# Side Chains at an Interface: A Minibinder Against an ASCH Domain-Containing Protein

The target is an ASCH domain-containing protein from Hymenobacter; the sequence shown may be one domain of it.

Target sequence: MKAISLIQPYATLIMLGYKSYETRSWTTKHRGPLAIAASAGKPKWAREVAEKDPIVSALLAKHSLTFDTLPRGGIVGTCQVGEMNPTDGFSELSDTERACGDYGPRRWAWTLYDVRPLPRLVGCKGALSIWQVPDAIAALVEHALAA

Starting binder, a minibinder: DLRLTDEERRELRREARRIRRAYLRNPGFDYLGALRRLLRQPFPGEEGRGMVEELVRYLESQVYSSPEEAGDDMVRAVEQMLEVIDEQR

Predicted starting complex, target first:
């Protein structure tokens, strides 16, 4: 099971269906199943987005979520990763989607689909880039998705 | 544009380990600033800067129980970034 780590609120925005692309300065050959992990930390810049960005703050409030209540330190759900396209081609992006990622130049938007939220966080330490979920943790994730 | 020679990779790994040692001797040492300066030179383009900033943001988003854990994760993250660069073709 392959995973990537995101800083909250962005992992939850994927799970709620508002964030359909993950933007990175790099690509990978991996396609198909991808677990979404939420990093344990609460960096100041991410708190400012969650509390001060007009779109992101309103989305969290709509779901009765705050920066501090978001799940962290593990896998929050799974998705499928599809096409990866340069951000330069995203002129028709909605205001909501644009607020959910960095669409600056020389970046790549990774298409995410078939999003499956976990009912409860599965604890897991993350890593940089795409990483392999330990087999025992992957089994917990698969069991939780089957429920 | 992001390709490195084997010697450049070995040098970056050696320098990352030196930053780790400096941090362990003095936890007030700005190891993230040192890491940014180390990686800026071999990756001068905007694409390289983007990868370096993603690495630094990853480290800033972690919760560590000790300077040892933070320093080890920093060296591991540099190694993972170098592997991502190898896969860009």
């Amino acid at each position: 099971m392959k995973a990537i780590s995101l800083i909250q609120p962005y992992a939850t925005l994927i799970m709620l269906g508002y964030k359909s692309y993950e933007t990175r300065s790099w690509t990978t050959k991996h396609r198909g199943p991808l677990a979404i992990a939420a990093s344990a930390g609460k960096p100041k810049w991410a708190r400012e987005v969650a509390e001060k960005d007009p779109i992101v703050s309103a989305l969290l409030a709509k779901h009765s979520l705050t920066f501090d209540t978001l799940p962290r330190g593990g896998i929050v759900g799974t998705c499928q990763v599809g096409e990866m396209n340069p951000t330069d081609g995203f002129s028709e992006l909605s205001d909501t989607e644009r607020a959910c990622g960095d669409y600056g130049p020389r970046r790549w938007a990774w298409t995410l689909y078939d999003v499956r939220p976990l009912p409860r966080l599965v604890g897991c330490k993350g890593a940089l880039s795409i990483w392999q979920v330990p087999d025992a943790i992957a089994a917990l994730v698969e069991h939780a998705l089957a429920a | 544009d992001l390709r490195l020679t084997d010697e450049e990779r070995r040098e970056l790994r050696r320098e990352a380990r030196r930053i780790r040692r400096a941090y362990l001797r003095n936890p007030g040492f700005d190891y993230l600033g040192a890491l940014r300066r180390l990686l800026r030179q071999p990756f001068p383009g905007e694409e390289g800067r983007g990868m370096v900033e993603e690495l630094v943001r990853y480290l800033e988003s972690q919760v560590y129980s000790s300077p040892e854990e933070a320093g080890d994760d920093m060296v591991r993250a540099v190694e993972q970034m170098l592997e991502v660069i190898d896969e860009q073709r």

The structures here are computer models, and every effect on binding is a computed score, not a laboratory measurement.

## The face of helix 3 and the loop after it

The first variant combined E46Q + L55D + R57W + Q62V. Three of these positions lie in the binder's helix 3, and Q62 is in the loop that follows. In the starting design, E46 lay against the target's R106 and formed a salt bridge with it, L55 sat on the target's L128, and R57 rested on the target's W45. Q62 had only a slight contact with the target's S39. The combination was inferior by the score, so the starting design was kept. In the model, Q46 made only slight contact with R106, and W57 left W45 for faint contacts with I7 and D102. V62 had no lasting contact. D55 stayed near L128 and gained hydrogen bonds to S129, while the whole pose shifted and the binder's Y58 picked up new contacts with S5, G126 and A127. One likely factor is that neutral glutamine cannot pair with the charge on R106, but the four replacements cannot be separated.

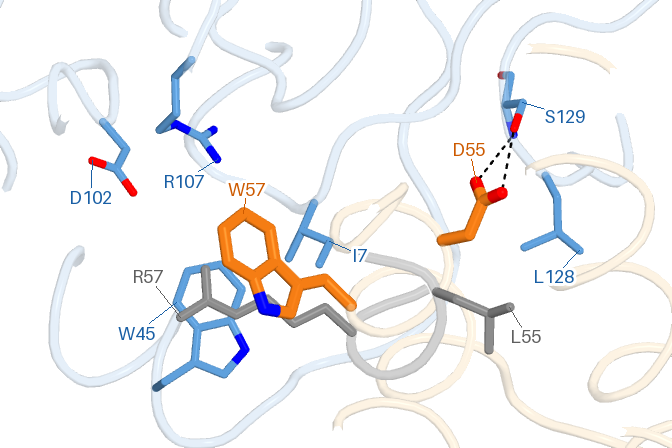
L55D and R57W near the target's I7, W45, D102, L128 and S129, with the old side chains in gray, the new ones in orange and the target's residues in blue. Throughout, dashed lines are the polar contacts of just the one model drawn; only those that persist from model to model count as bonds in the text.

The next variant carried a single replacement, V63K, in the same loop. V63 lay against the target's A40. Lysine was predicted to be harmless, scoring about the same as valine, and the best design so far was left unchanged. K63 still lay against A40. Lysine's long hydrocarbon stretch probably replaced valine's contact well enough, with its charge neither helping nor hurting noticeably.

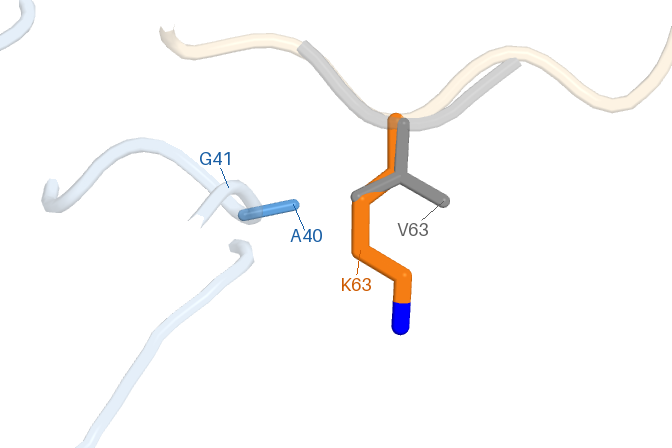
V63K in the loop after helix 3, beside the target's A40 and G41.

## Helix 4 beside L128

Q80F changed a residue in the binder's helix 4. Q80 lay against the target's L128 and its side chain hydrogen-bonded to the backbone of that same residue. Phenylalanine underperformed in silico, and Q80 was retained. F80 touched more of the target, reaching W26, L128 and S129, and the binder's E47 came to rest on R106. Against that, the hydrogen bond to L128 was gone, and the binder's Q88 lost its hydrogen bonds to T27. A phenylalanine side chain cannot form an ordinary hydrogen bond, so the added contact probably did not repay the polar interactions given up.

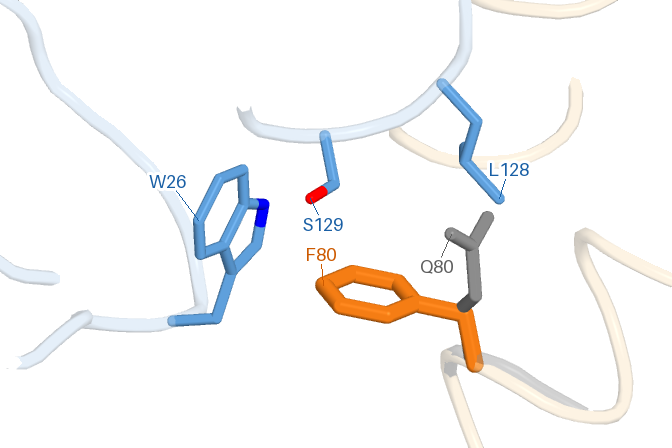
Q80F in helix 4 with the target's W26, L128 and S129, the old binder being laid onto the new pose.

## The center of helix 3: E54 and Y58

The next variant joined G28D + E54D + D72R + E79N. G28 is in a loop, and D72 and E79 are in helix 4; none of the three had a lasting contact with the target. E54, in helix 3, was much busier. It lay against the target's R24 and S25, hydrogen-bonded to S25 and W26, and formed a salt bridge with R107. The combination was predicted to be strongly harmful and was not carried forward. The model no longer placed the binder with confidence, so no new contacts can be described. Aspartate keeps the negative charge but is shorter than glutamate, which may have cost it some of this network, although the other three replacements could also have contributed.

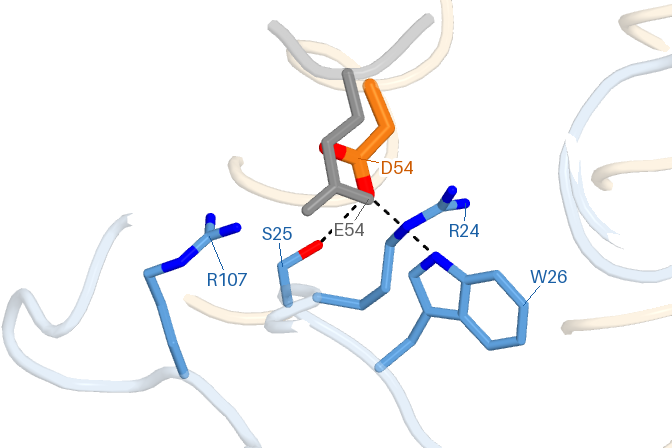
E54D in helix 3, facing the target's R24, S25, W26 and R107.

Y58D was tested alone. Y58 is one turn further along helix 3, where it lay against the target's A127 and L128. Aspartate was far inferior by the score, so tyrosine stayed. The binder again had no reliable placement on the target. The probable reason is that a small, charged side chain is a poor substitute for a large aromatic one against the nonpolar side chains of A127 and L128.

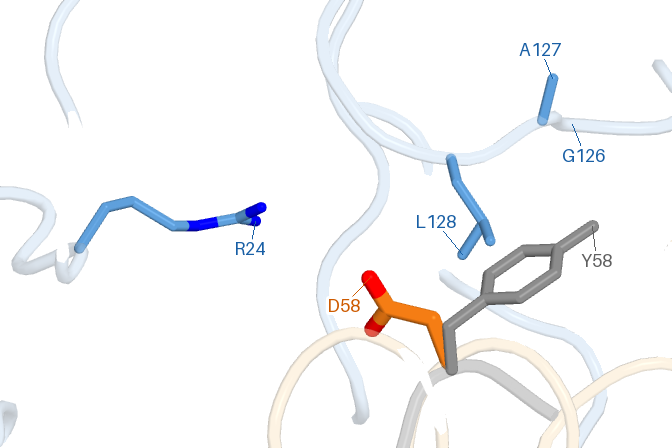
Y58D in helix 3, with the target's R24, G126, A127 and L128.

E54Q returned to position 54, this time with no other replacement. The glutamate still had its contacts with R24 and S25, its hydrogen bonds to S25 and W26, and its salt bridge with R107. Glutamine was predicted to be severely harmful, and E54 was kept. No trustworthy binding pose came out of the modeling. Since glutamine is almost the same size as glutamate but neutral, the negative charge itself probably matters here, beside two target arginines.

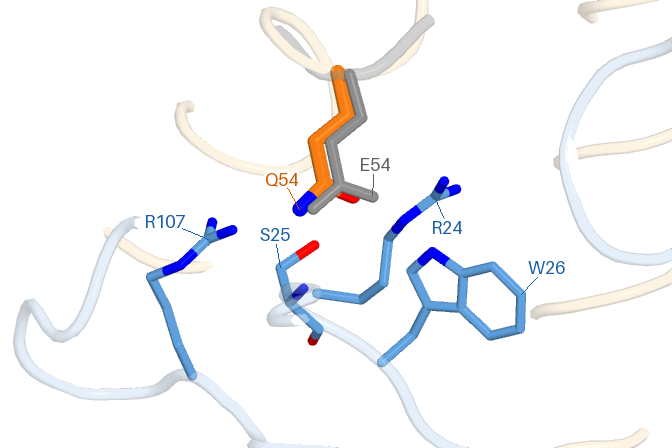
E54Q beside the target's R24, S25, W26 and R107, with the variant laid onto the earlier design's pose.

Y58H put a different ring at position 58, where tyrosine lay against A127 and L128. Histidine underperformed by a wide margin in silico, and the best design so far did not change. Once more the model could not settle on a position for the binder. Histidine is aromatic but smaller and more polar than tyrosine, which suggests that having a ring is not sufficient at this position.

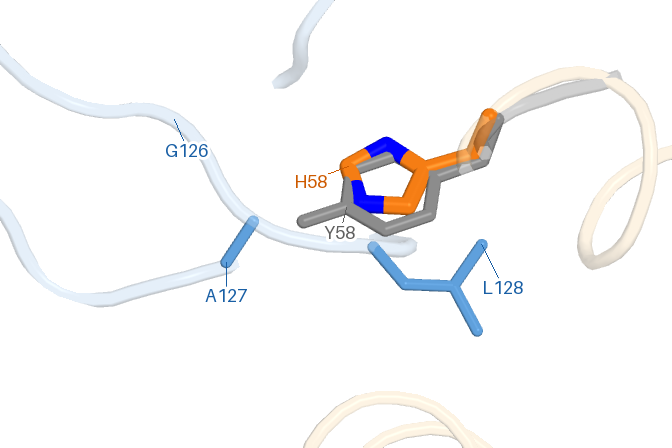
Y58H in helix 3, near the target's G126, A127 and L128.

## Helix 4 beside W26

The next variant contained R57L + A70Y + R76A + V84M. R57, in helix 3, lay against the target's W45. The others are in helix 4: A70 had no lasting contact, R76 only grazed G126 and A127, and V84 rested on the target's W26. Together they were predicted to be harmful, and none was adopted. L57 still lay against W45, and M84 extended its contact from W26 to L128 and S129. Y70 and A76 had no lasting contact. Elsewhere, the binder's E54 exchanged its salt bridge with R107 for one with R24 and lost its hydrogen bond to the backbone of S25, while Q88 lost one of its hydrogen bonds to T27. The disturbed polar contacts may explain the lower score, but the variant does not show which replacement caused them.

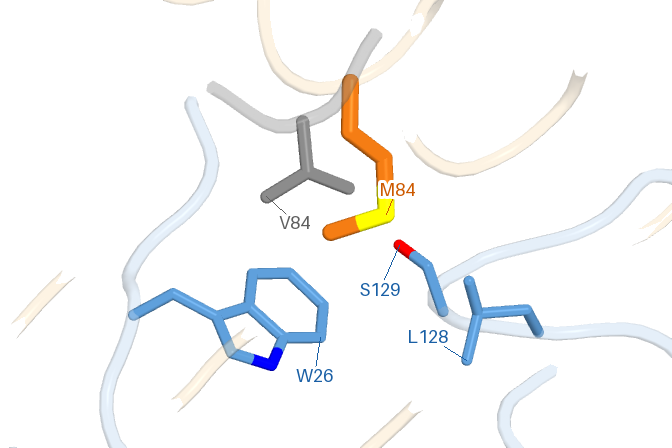
V84M in helix 4, with the target's W26, L128 and S129.

A77D changed a small residue in helix 4 that lay against the target's L128. Aspartate was far inferior by the score, and alanine was kept. The model gave no dependable pose. A charged side chain facing nonpolar L128 is a likely cause, and aspartate is also larger than the alanine it replaced.

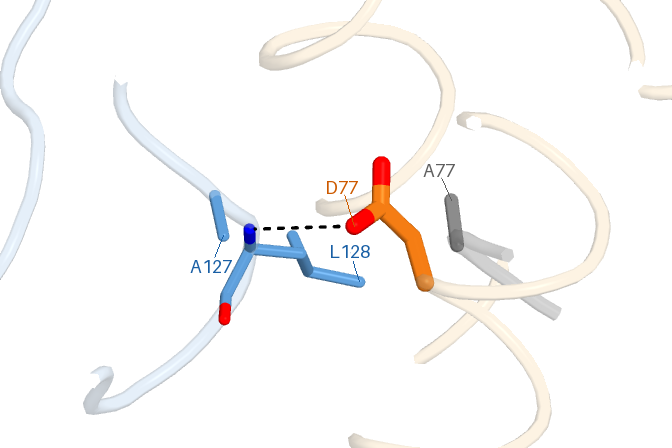
A77D in helix 4, with the target's A127 and L128.

## Helices 3 and 4 together

The next variant brought together R57L + Y58W + S61Q + R76Y. R57 lay against W45, and Y58 against A127 and L128. S61, at the end of helix 3, lay against the target's I7 and shared a backbone-to-backbone hydrogen bond with G41. R76, in helix 4, made only slight contact with G126 and A127. The set was predicted to be very harmful, so the best design so far stood. The binder could not be placed confidently, and the contacts offer no explanation. Tryptophan at 58 and glutamine at 61 are both larger than the residues they replaced, so crowding is possible, but no single replacement can be blamed.

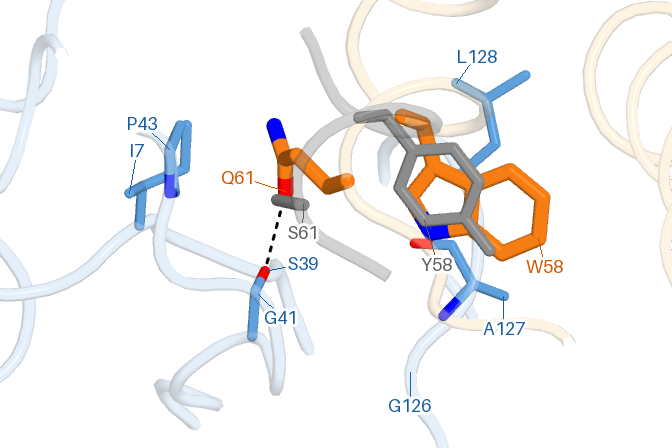
Y58W and S61Q in helix 3, with the target's I7, S39, G41, P43, G126, A127 and L128.

Another variant combined E47Q + G50L + S61G + V84I. In helix 3, E47 had no lasting contact, G50 touched S25 only slightly, and S61 had the contacts with I7 and G41 just described. V84, in helix 4, rested on W26. This combination outperformed the starting design in silico and became the best design so far, with all four replacements carried forward. Q47 hydrogen-bonded to the backbone of S25, L50 lay against R106, and I84 touched both W26 and S129. G61 lost the contact with I7 but kept the backbone hydrogen bond to G41. The binder's R76 also gained a hydrogen bond to the backbone of G126. The extra contacts probably outweighed the one lost, though the variant does not show how much each replacement contributed.

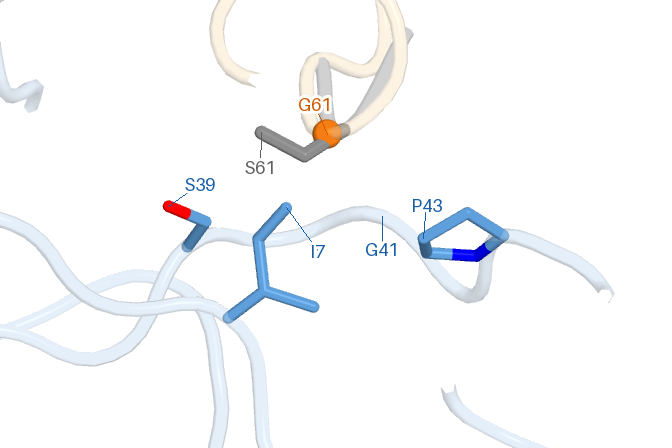
S61G at the end of helix 3, with the target's I7, S39, G41 and P43.

E46D + E54M + R57V + Y58L changed four positions in helix 3 of this new best design. E46 still lay against R106, though its salt bridge was no longer modeled. E54 kept its polar network with R24, S25, W26 and R107, R57 its contact with W45, and Y58 its contacts with A127 and L128. The variant was far inferior by the score and was dropped. No confident placement remained to examine. Methionine cannot supply the charge that glutamate offers the target's arginines, a probable contributor, but the effects of the four replacements remain entangled.

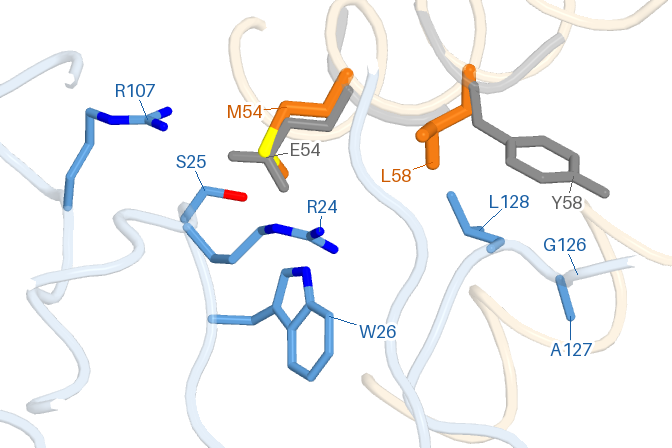
E54M and Y58L in helix 3, with the target's R24, S25, W26, R107, G126, A127 and L128, the variant being laid onto the earlier design's pose.

## Helix 2, away from the target

P42A was a single replacement in the binder's helix 2, where proline had no lasting contact with the target. Alanine was predicted to be helpful, and the design carrying it became the best so far. A42 did not touch the target either, but the binder's Q47 gained a hydrogen bond to the backbone of R106. Any benefit must therefore be indirect. Alanine generally suits a helix better than proline, so a small change in the binder's own fold is possible, but the contacts do not establish it.

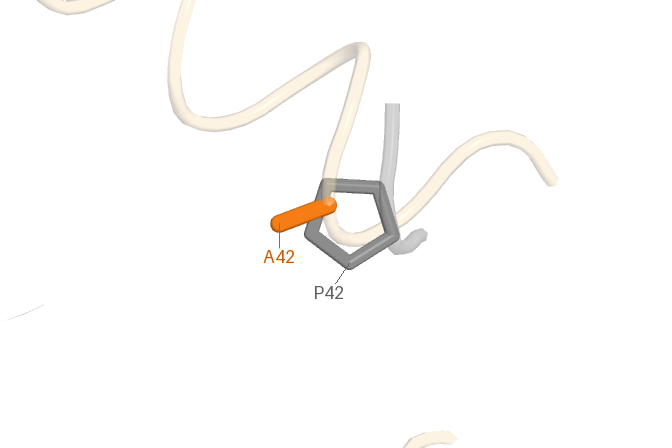
P42A in helix 2, where no target residue is close enough to be drawn.

## Around the target's K125

E69A removed a charged side chain from helix 4. E69 formed a salt bridge with the target's K125. Alanine was predicted to be strongly harmful, and glutamate was retained. A69 had no lasting contact, and Q47 lost its hydrogen bond to the backbone of R106. Loss of the charge pairing with K125 is the most direct explanation.

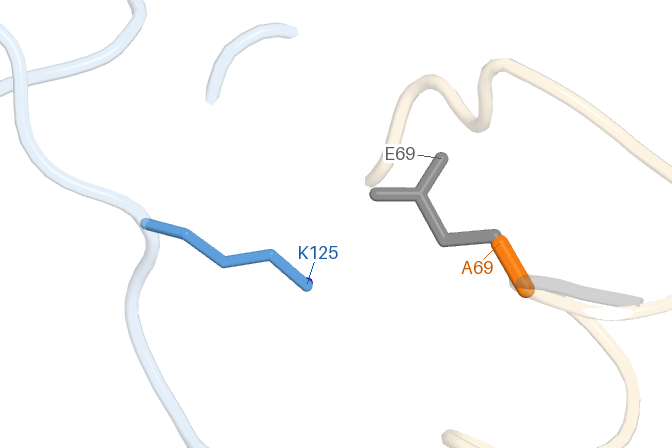
E69A in helix 4, with the target's K125.

Q47W + Y58M + V63W + E69Y replaced four residues of the best design so far. Q47 hydrogen-bonded to the backbones of S25 and R106. Y58 lay against A127 and L128 and hydrogen-bonded to the backbone of G126. V63 lay against A40, and its own backbone hydrogen-bonded to K125. E69 held its salt bridge with K125. The variant underperformed severely in silico, and none of its replacements was kept. The model lost confidence in where the binder sat. Tyrosine at 69 lacks glutamate's negative charge, which fits the result for alanine there, but the other three replacements may have been just as costly.

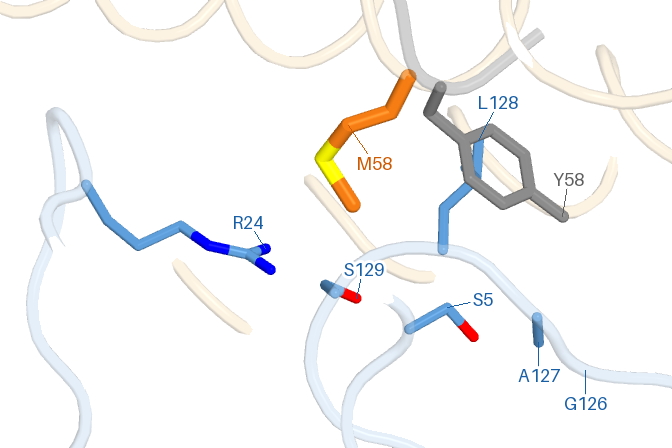
Y58M in helix 3, with the target's S5, R24, G126, A127, L128 and S129.

## Position 50 and the edge of helix 4

L50A shortened the leucine in helix 3 that lay against the target's R106. Alanine was far inferior by the score, so L50 stayed. A50 only grazed S25, and Q47 again lost its hydrogen bond to the backbone of R106. Alanine is probably too small to replace leucine's contact with R106.

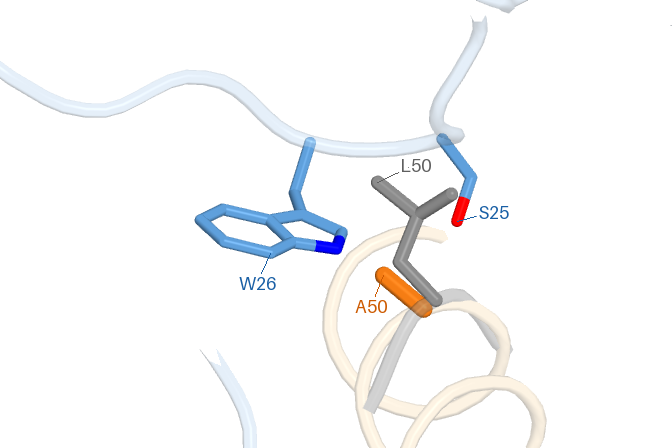
L50A in helix 3, with the target's S25 and W26, the old binder being laid onto the new pose.

L50V tested a side chain of intermediate size at the same position, where leucine lay against R106. Valine, too, was predicted to be very harmful, and leucine was kept. V50 touched both R106 and R107, while the binder's Q88 lost its contact with W26. The contacts do not readily explain so large a drop. Valine is smaller than leucine, so size may matter here, but that remains a tentative reading.

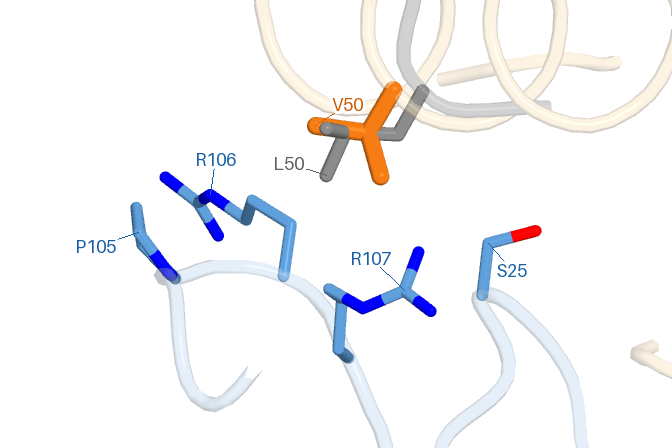
L50V in helix 3, with the target's S25, P105, R106 and R107.

M81L exchanged one nonpolar residue for another in helix 4, where M81 made only slight contact with the target's L128. The replacement was predicted to be harmless, scoring about the same, and M81 was retained. L81 made the same slight contact. Two nonpolar side chains of similar size at the edge of the interface would be expected to behave alike.

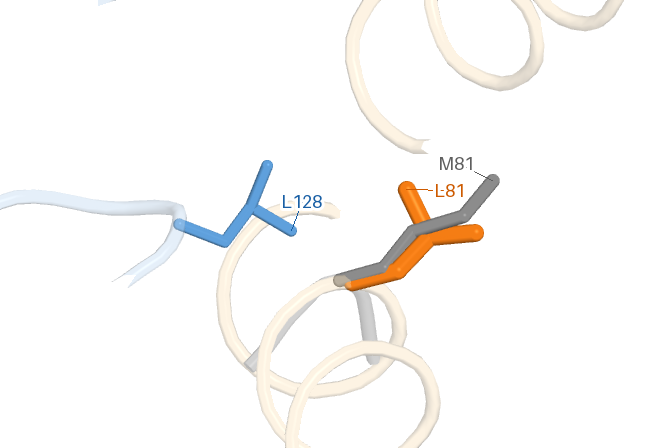
M81L in helix 4, with the target's L128.

## What this target wants from a binder

The best design overall was the one that took in E47Q + G50L + S61G + V84I and then P42A. It was far superior to the starting design by the score.

Final binder: DLRLTDEERRELRREARRIRRAYLRNPGFDYLGALRRLLRQAFPGEQGRLMVEELVRYLEGQVYSSPEEAGDDMVRAVEQMLEIIDEQR

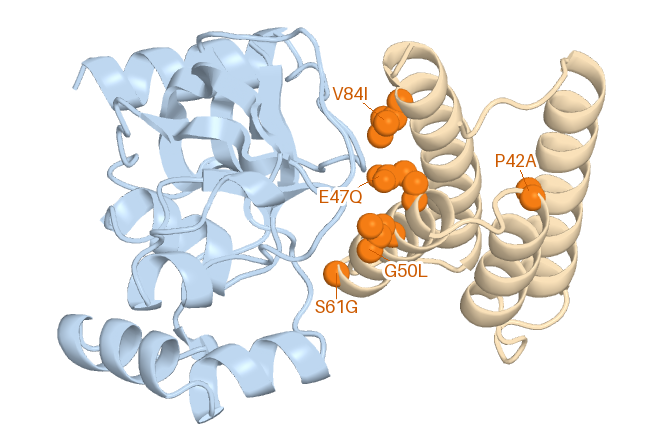
The whole final complex, with the target in pale blue, the binder in pale orange and the side chains that differ from the start shown as orange spheres.

The predictions favor a binder that meets the target's positive charges with well-placed negative ones. Position 54, facing R24 and R107, is the clearest case: neutral glutamine failed there on its own, and the combinations with shorter aspartate or uncharged methionine failed too. Position 69 favors glutamate opposite K125, since alanine alone was strongly harmful.

Around A127 and L128, the predictions favor tyrosine at 58. Aspartate and histidine each failed alone, and tryptophan, leucine and methionine failed in combinations that leave their own effects uncertain. Position 77 favors a small, uncharged residue such as alanine over aspartate. At 80, glutamine, which can hydrogen-bond to the backbone of L128, was preferred to phenylalanine, even though phenylalanine touched more of the target.

Position 50 favors leucine against R106. Both alanine and valine were much worse once the rest of the design was in place, so nonpolar character alone does not seem to be enough. Glutamine at 47, glycine at 61 and isoleucine at 84 belong to the best design, but they arrived together with leucine at 50, and their separate contributions are unknown. The evidence at 46, 55 and 57 also comes only from combinations, so their existing contacts with R106, L128 and W45 are reasonable to preserve but not proven essential.

Some positions appear more forgiving. Valine and lysine scored alike at 63, as did methionine and leucine at 81. Alanine at 42 is a reminder that a residue away from the target can still affect the prediction.

Above all, the predictions advise against removing the charge at 54 or 69, placing a negative charge at 58 or 77, trimming the leucine at 50, or giving up hydrogen bonds simply to gain contact area.